# Mutating a minibinder against a Pseudomonas CesT family chaperone

The target, a CesT family type III secretion system chaperone from Pseudomonas: MKQLLLRLAQRLAIEPPSADSHGCYHIFLEGHDLVLEPTGTQFTVRSVLPCALDLQGQEGLAAAQRALEMVTGWARRVPQAVVVDPQGQWVVEARVELAGLQYPRFERLLYAQVEALEALRPLFDMSPRRRHGGAMVCRP

The starting 71-residue minibinder: QDEKEKLEEALDNFERTLDSILEVLKKASKNKDDRKKFRKKLKKVVKDEMKEYFKEFGFDDEAEDYLKKLD

Predicted structure:
Amino acid sequence: MKQLLLRLAQRLAIEPPSADSHGCYHIFLEGHDLVLEPTGTQFTVRSVLPCALDLQGQEGLAAAQRALEMVTGWARRVPQAVVVDPQGQWVVEARVELAGLQYPRFERLLYAQVEALEALRPLFDMSPRRRHGGAMVCRP
Amino acid sequence: QDEKEKLEEALDNFERTLDSILEVLKKASKNKDDRKKFRKKLKKVVKDEMKEYFKEFGFDDEAEDYLKKLD
Repeated sequence: MKQLLLRLAQRLAIEPPSADSHGCYHIFLEGHDLVLEPTGTQFTVRSVLPCALDLQGQEGLAAAQRALEMVTGWARRVPQAVVVDPQGQWVVEARVELAGLQYPRFERLLYAQVEALEALRPLFDMSPRRRHGGAMVCRP
Repeated sequence: QDEKEKLEEALDNFERTLDSILEVLKKASKNKDDRKKFRKKLKKVVKDEMKEYFKEFGFDDEAEDYLKKLD
């Protein structure tokens, strides 16, 4: 993990990230926060989505279905899934084998995370649509 | 062999996403019939994509076992 992060930092011309008190690495990439957590022979890349879906409503149900369609549609290309953590937060998560992982694949995995977040943004983004007098509307 | 590992990873991702959505649905919806209907709809999404994956990569013999996991 550390050597891959050093190489990433050199390529991005940034300071190499240090592990936090839980052994996780935080990376800000293309406007997104990525958390890398080593777990035995694997690590996870995890990003929290900006809002939770309301599955009591039809819009939330449609968004959840669309998110599943996206995950199933890209599953043979990239390892990203959409899950809910114990705090009820919706997250984009990938589990990756660390052994034998070369830098080019490591970089592609991080950019795949960014692409997944960008694709899911319309479903989970609280980007308000102003309709009258600055009223805000949460979109699924 | 390498293709089968990718298939198993994809199936795991489908199942994790599906299970997460269904867990939230169970807490959010009190109507058992509505939950069952939506659950079937989501399982169909996964089944349809898995069928295309199996067909594309020639794993038709393995497909029936994996699709039964979603029933």

The site combines a helical stretch of the target (L61 to R76), strand residues (A81 to V84, W90, E93, R95) and nearby loops (L55, Q56, P79, Q80). The binder meets it with two helices. Nothing here is measured: all structures and effects on binding are computed predictions.

Each step mutates the parent sequence, meaning the best binder so far, and is compared with it.

## Step 1: F14L and A28M

Q: True or false: F14L with A28M strengthens predicted binding to the target.

A: False; predicted binding gets much weaker. In the parent sequence, F14 in helix 1 rests on target T72 and A75, while A28 touches target L55 and makes a backbone hydrogen bond to Q56. The variant has no reliable pose. Leucine may fail to replace the broad ring, or methionine may crowd a spot suited to alanine.

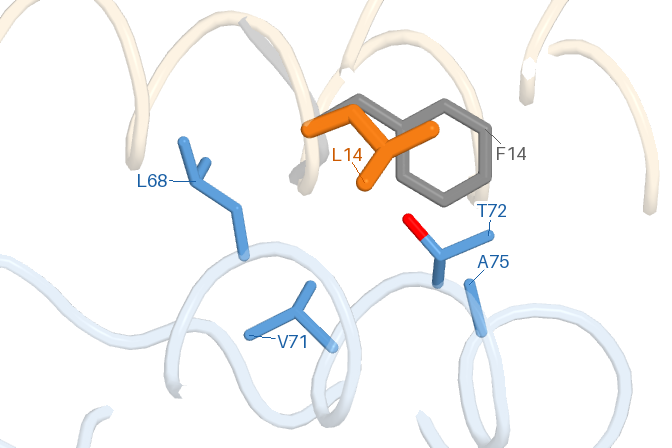
F14L near target L68, V71, T72 and A75, with the old side chain gray, the new one orange and target residues blue. Each close-up shows one of several predicted models, with close polar atoms joined by dashes; a bond that most other predictions lack is treated as absent in the text.

## Step 2: N13L and R16N

Q: Is it true that N13L with R16N would leave predicted binding unaffected?

A: No, it would drop sharply. Both sit in helix 1. N13 hydrogen-bonds to the backbone of target P79 and touches A81; R16 lies against target V83 and R95 and forms a salt bridge with E93. The variant cannot be placed with confidence, but leucine's side chain cannot hydrogen-bond and asparagine has no charge, so both polar links are probably gone.

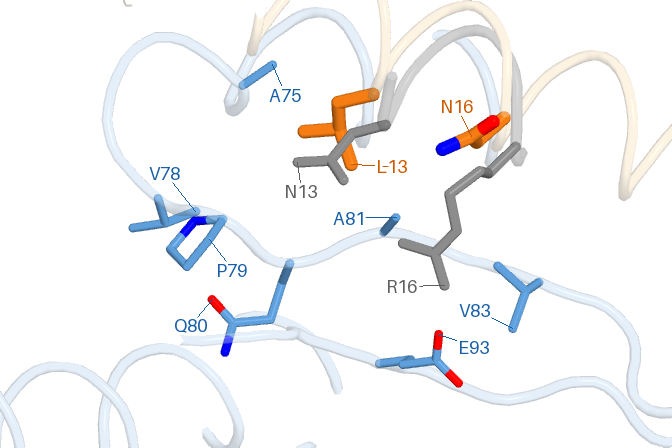
N13L and R16N near target P79, A81, V83 and E93.

## Step 3: R16V and F57M

Q: Does R16V with F57M improve predicted binding?

A: No, it makes it far worse, and no dependable pose emerges. Valine lacks the length and charge with which R16 reaches target E93. F57, in helix 2, has no steady target contact, so R16V is the likelier cause, though F57M could disturb the binder's own packing.

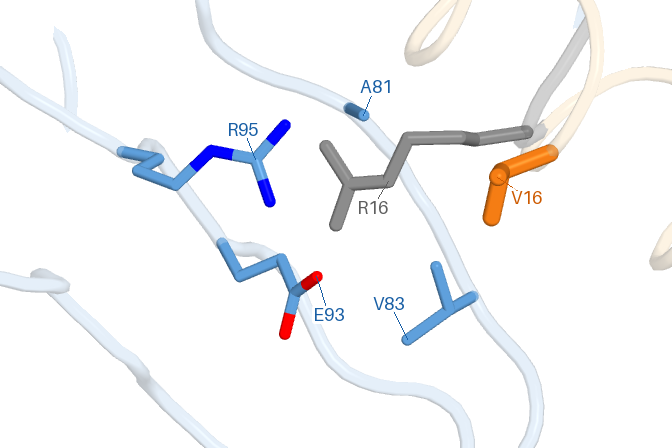
R16V near target A81, V83, E93 and R95.

## Step 4: L18Q and F57H

Q: Tell me whether L18Q with F57H affects predicted binding.

A: It seems to: modelled binding weakens greatly. L18 in helix 1 normally meets target L68, a hydrophobic pairing that a polar amide would suit poorly. Histidine also makes position 57 more polar. With the variant's placement uncertain, either could be responsible.

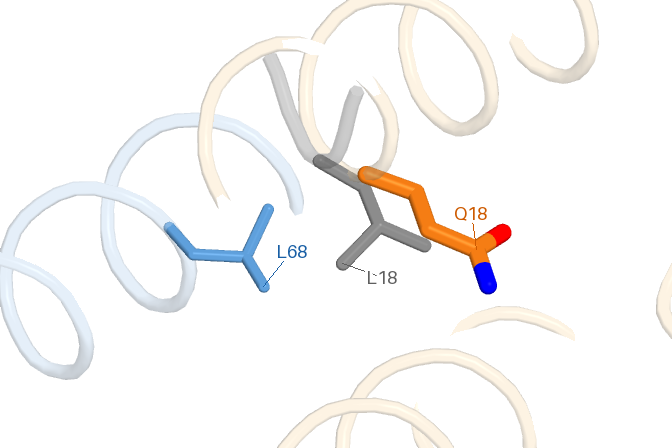
L18Q beside target L68, with the variant laid onto the earlier design's pose.

## Step 5: E9R and E49Q

Q: Does E9R with E49Q leave the predicted affinity intact?

A: No, predicted affinity actually increases. In helix 1, E9 has no steady target contact, whereas R9 grazes target P79. In helix 2, Q49 keeps the contact that E49 makes with target T72 but gives up the salt bridge to R76, which therefore seems dispensable. Both mutations make the binder less negative, which might help, but the contacts do not explain the gain. Both enter the parent sequence.

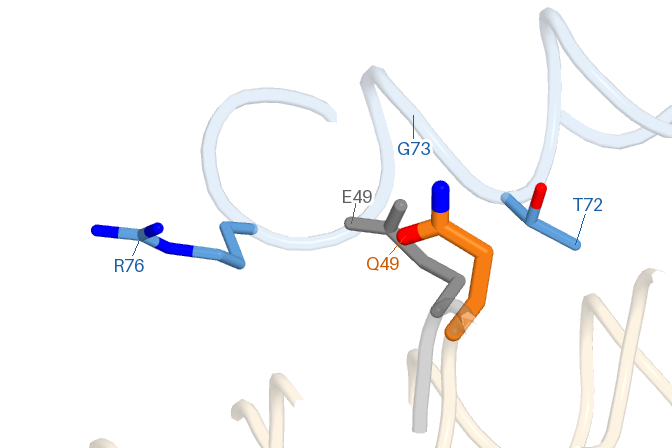
E49Q near target T72, G73 and R76.

## Step 6: E8D and F57Y

Q: Will E8D with F57Y let the binder engage the target more strongly?

A: No, about as strongly, by prediction. Position 8 in helix 1 stays clear of the target with either acid. Y57 reaches target R76, which F57 does not, while binder A10 loses its contact with target A75. An added contact need not bring a net gain, and neither mutation is kept.

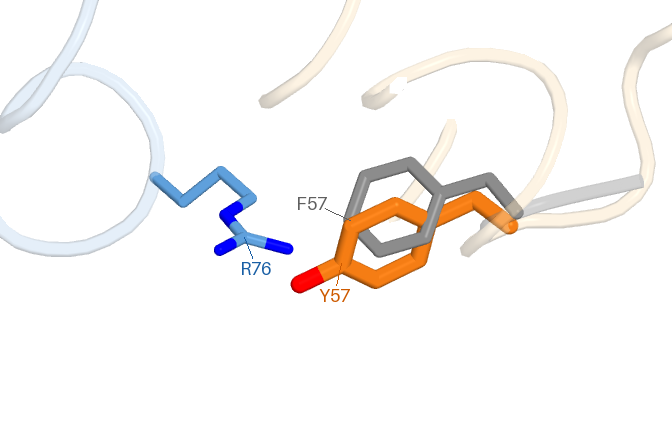
F57Y beside target R76.

## Step 7: N13H and L25A

Q: True or false: N13H with L25A strengthens predicted binding.

A: False; predicted binding gets far weaker. H13 spreads over target P79, Q80 and A81, with its hydrogen bond going to the backbone of Q80 instead of P79. Further along helix 1, A25 no longer reaches target L55 as L25 does. Binder T17 also parts from target V71, and L18 from L68, suggesting that the helix sits less snugly.

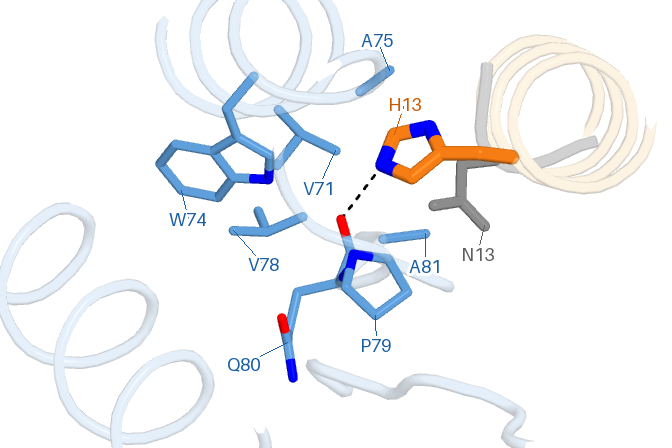
N13H near target P79, Q80 and A81.

## Step 8: A10I and E56F

Q: Is it true that A10I with E56F would leave predicted binding unaffected?

A: No, it would rise. I10 in helix 1 meets target A75 as A10 does, but offers more nonpolar surface. In helix 2, F56 trades the salt bridge between E56 and target R76 for packing against that arginine. Aromatic rings often lie favorably along arginine side chains, so either mutation could supply the gain. The parent sequence takes both, alongside E9R and E49Q.

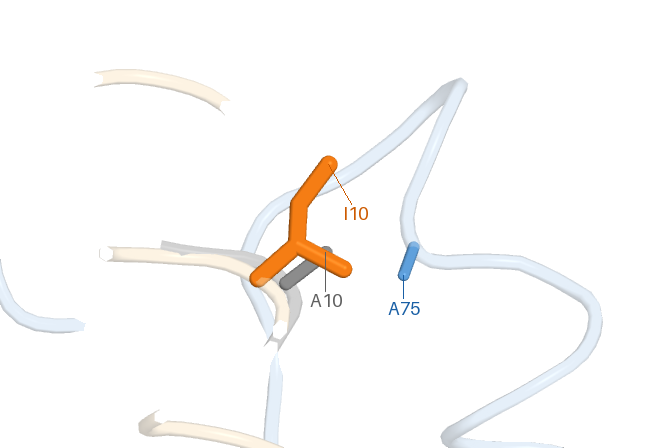
A10I beside target A75.

## Step 9: R16W and F57Y

Q: Does R16W with F57Y improve predicted binding?

A: No, it makes it much worse. W16 covers target A81, V83, E93 and R95 but cannot form the salt bridge, and Y57 only brushes target R76. Binder F38 loses target Q65, and Y53 loses a hydrogen bond to the R76 backbone. Since F57Y is tolerated in step 6, suspicion falls on R16W: bulk apparently cannot substitute for charge here.

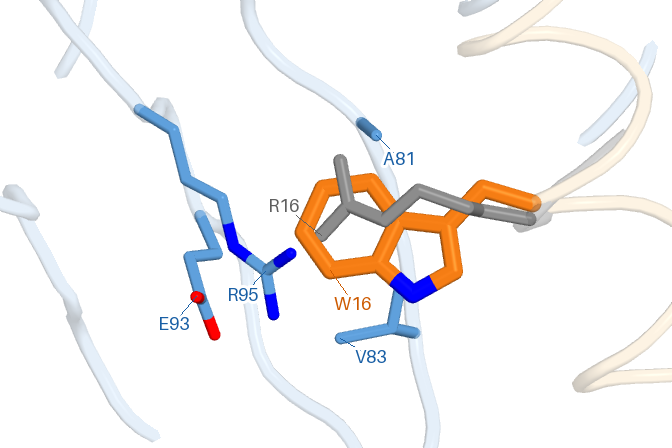
R16W near target A81, V83, E93 and R95.

## Step 10: E3D and N13H

Q: Tell me whether E3D with N13H affects predicted binding.

A: It seems to: computed binding weakens a great deal. Position 3, early in helix 1, stays off the target. H13 keeps the hydrogen bond to the target P79 backbone and touches P79, Q80 and A81, so lost contacts do not explain the drop. The ring may fit this loop awkwardly, or aspartate may weaken the binder's helix.

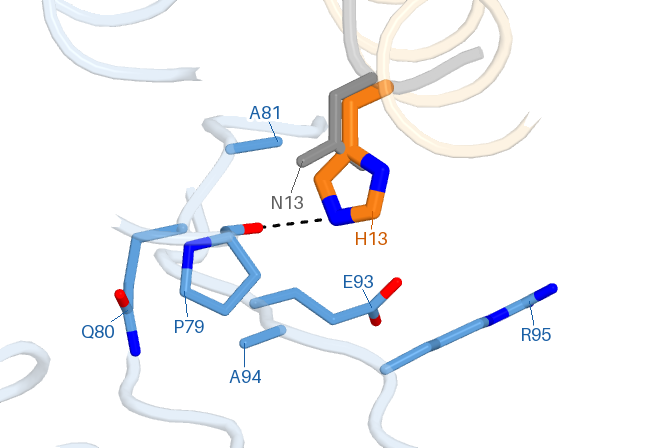
N13H near target P79, Q80, A81 and E93.

## Step 11: D12I and N13H

Q: Does D12I with N13H leave the predicted affinity intact?

A: No, predicted affinity drops steeply. Neither residue at position 12 in helix 1 steadily touches the target. H13 holds on to target P79 but leaves A81, and binder R16 slips off target R95. Histidine has now fared badly beside three different mutations, suggesting that the smaller asparagine fits better.

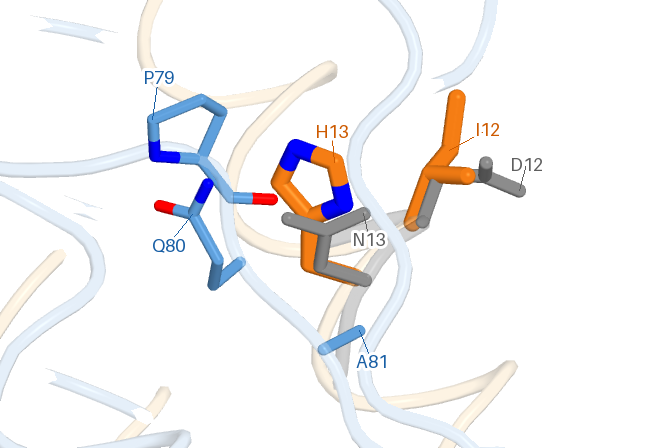
N13H and D12I near target P79, Q80 and A81.

## Step 12: F14H and L25A

Q: Will F14H with L25A let the binder engage the target more strongly?

A: No, far less strongly in the prediction. H14 touches target V71 instead of T72 and A75, and A25 again misses target L55. Helix 2 gains contacts with target L61 and T72, but binder R16 loses V83 and R95, and T17 loses V71. Both mutations remove hydrophobic surface, which plausibly unseats helix 1.

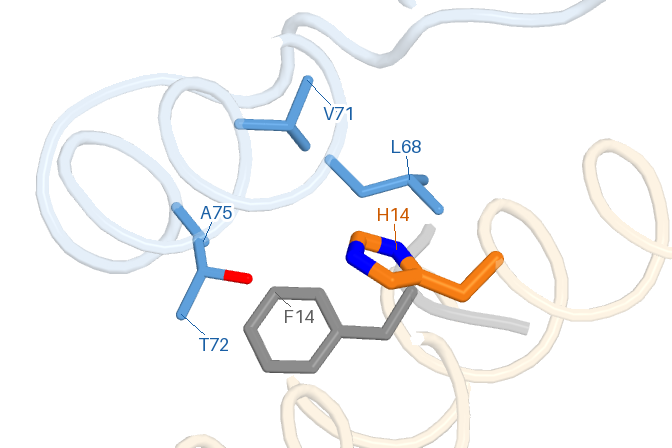
F14H near target L68, V71, T72 and A75.

## Step 13: E3D and K6V

Q: True or false: E3D with K6V strengthens predicted binding.

A: False; predicted binding gets much weaker. Neither position steadily contacts the target before or after, yet binder R16 loses target V83 and R95, and T17 loses V71. Aspartate and valine favor helices less than glutamate and lysine do, so helix 1 may be disturbed indirectly. This also leaves E3D a suspect in step 10.

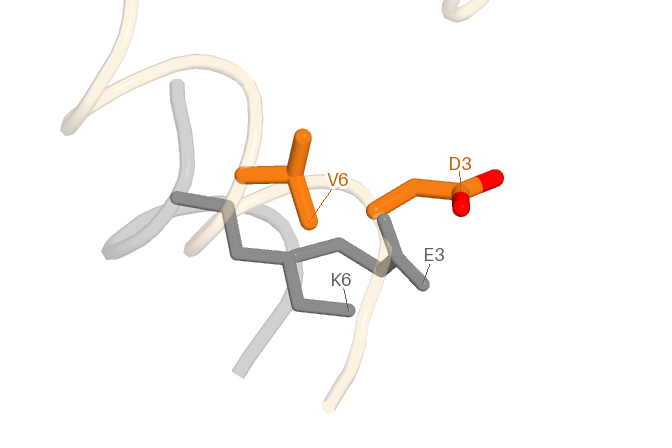
K6V and E3D, with no target residue close enough to be drawn.

## Step 14: K41Q and Q49W

Q: Is it true that K41Q with Q49W would leave predicted binding unaffected?

A: No, it would drop markedly. In helix 2, Q41 loses the hydrogen bond and packing that K41 has with target Q65, while W49 stays on target T72. Binder R9, I10 and F14 find new contacts, but F14 leaves target A75, A28 leaves L55 and F38 leaves Q65. The bulky tryptophan or the missing lysine may shift the whole binder.

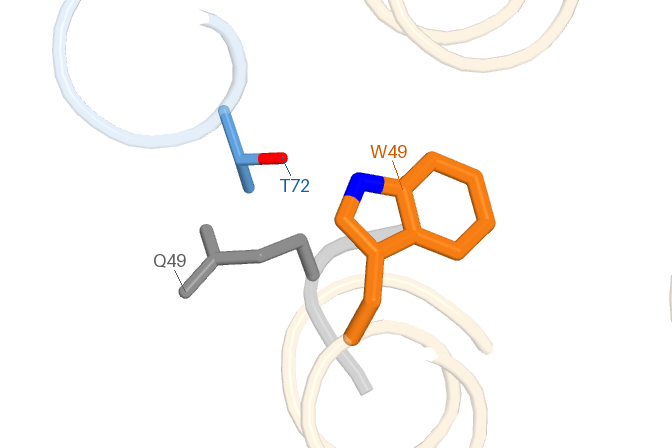
Q49W beside target T72.

## Step 15: I10P and R16N

Q: Does I10P with R16N improve predicted binding?

A: No, it makes it far worse. P10 still touches target A75, but proline lacks the backbone NH that a helix relies on. N16 just skims target V83, with no salt bridge to E93. Binder Y53 also loses its hydrogen bonds to the backbone of target T72 and R76. Either mutation could be costly.

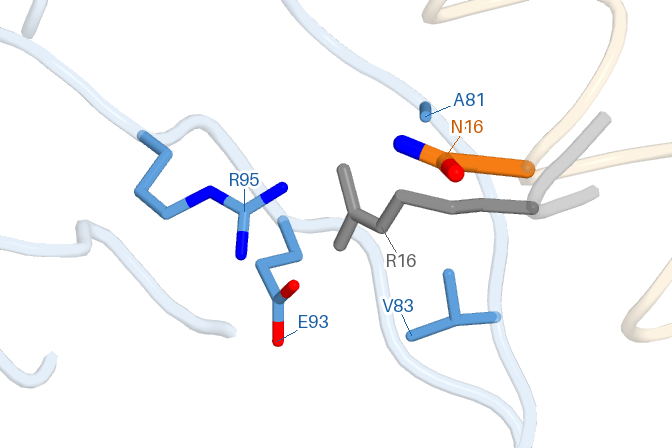
R16N near target A81, V83, E93 and R95.

## Step 16: S20H and F56P

Q: Tell me whether S20H with F56P affects predicted binding.

A: It seems to: modelled binding weakens severely, leaving no trustworthy pose. S20 in helix 1 nestles against target V83 and V84 and hydrogen-bonds to the V84 backbone, where histidine may be too large. Proline at 56 removes the ring lying on target R76 and may distort helix 2.

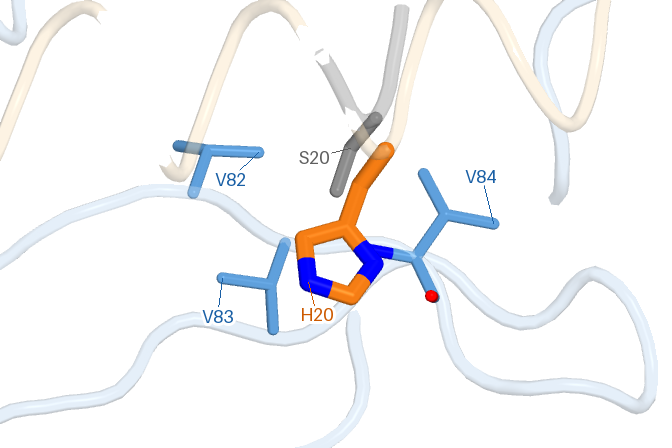
S20H near target V82, V83 and V84.

## Step 17: F38M and Y53F

Q: Does F38M with Y53F leave the predicted affinity intact?

A: No, predicted affinity drops sharply. In helix 2, M38 gives up the hold of F38 on target L61 and Q65 and only grazes L55. F53 lies against target T72, A75 and R76 but has no hydroxyl to bond to their backbone. Helix 1 gains contacts with target V71 and E93 while losing others with V83, W90 and L55. The ring at 38, the hydroxyl at 53 or both may help position the binder.

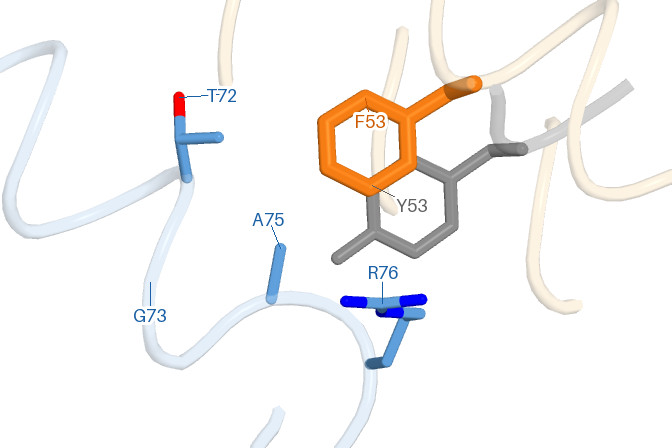
Y53F near target T72, G73, A75 and R76.

## What this target wants from a binder

The best design comes from step 8 and carries E9R, A10I, E49Q and E56F. It is predicted to bind far better than the start, with a confidently modelled interface.

Its sequence: QDEKEKLERILDNFERTLDSILEVLKKASKNKDDRKKFRKKLKKVVKDQMKEYFKFFGFDDEAEDYLKKLD

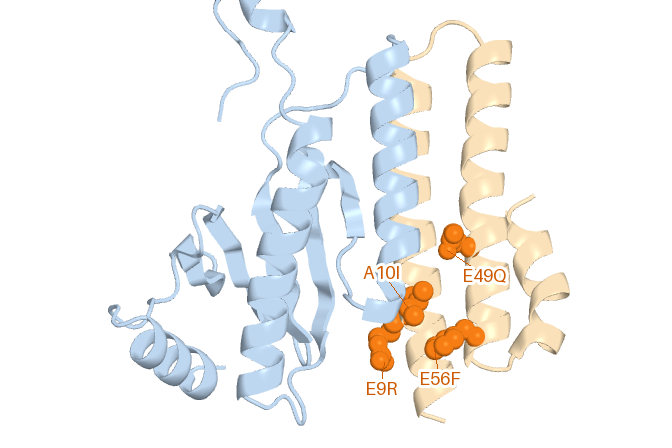
The whole final complex, with the target pale blue, the binder pale orange and side chains that differ from the start as orange spheres.

Because mutations come in pairs, preferences at single positions are inferences. Along the target's strand and adjoining loop, the predictions favor compact polar binder residues that bond to backbone: N13 to P79, T17 to V82 and S20 to V84. They also favor binder R16 opposite target E93, despite the like charge of nearby R95.

The nonpolar surface calls for hydrophobic partners: binder I10 and F14 at target A75, L18 at L68, F38 at L61, and L25 with the small A28 at L55. Binder I21, V24, L42, V45 and V46 complete this packing but are untested.

Along the target's helix, the predictions favor binder K41 at Q65, Q49 at T72, and Y53 and F56 at R76, where salt bridges appear unnecessary. They disfavor replacing binder N13 or R16, shrinking the hydrophobic side chains or making them polar, adding bulk at 20, 28 or 49, and putting proline or other poor helix formers into the helices, even away from the target.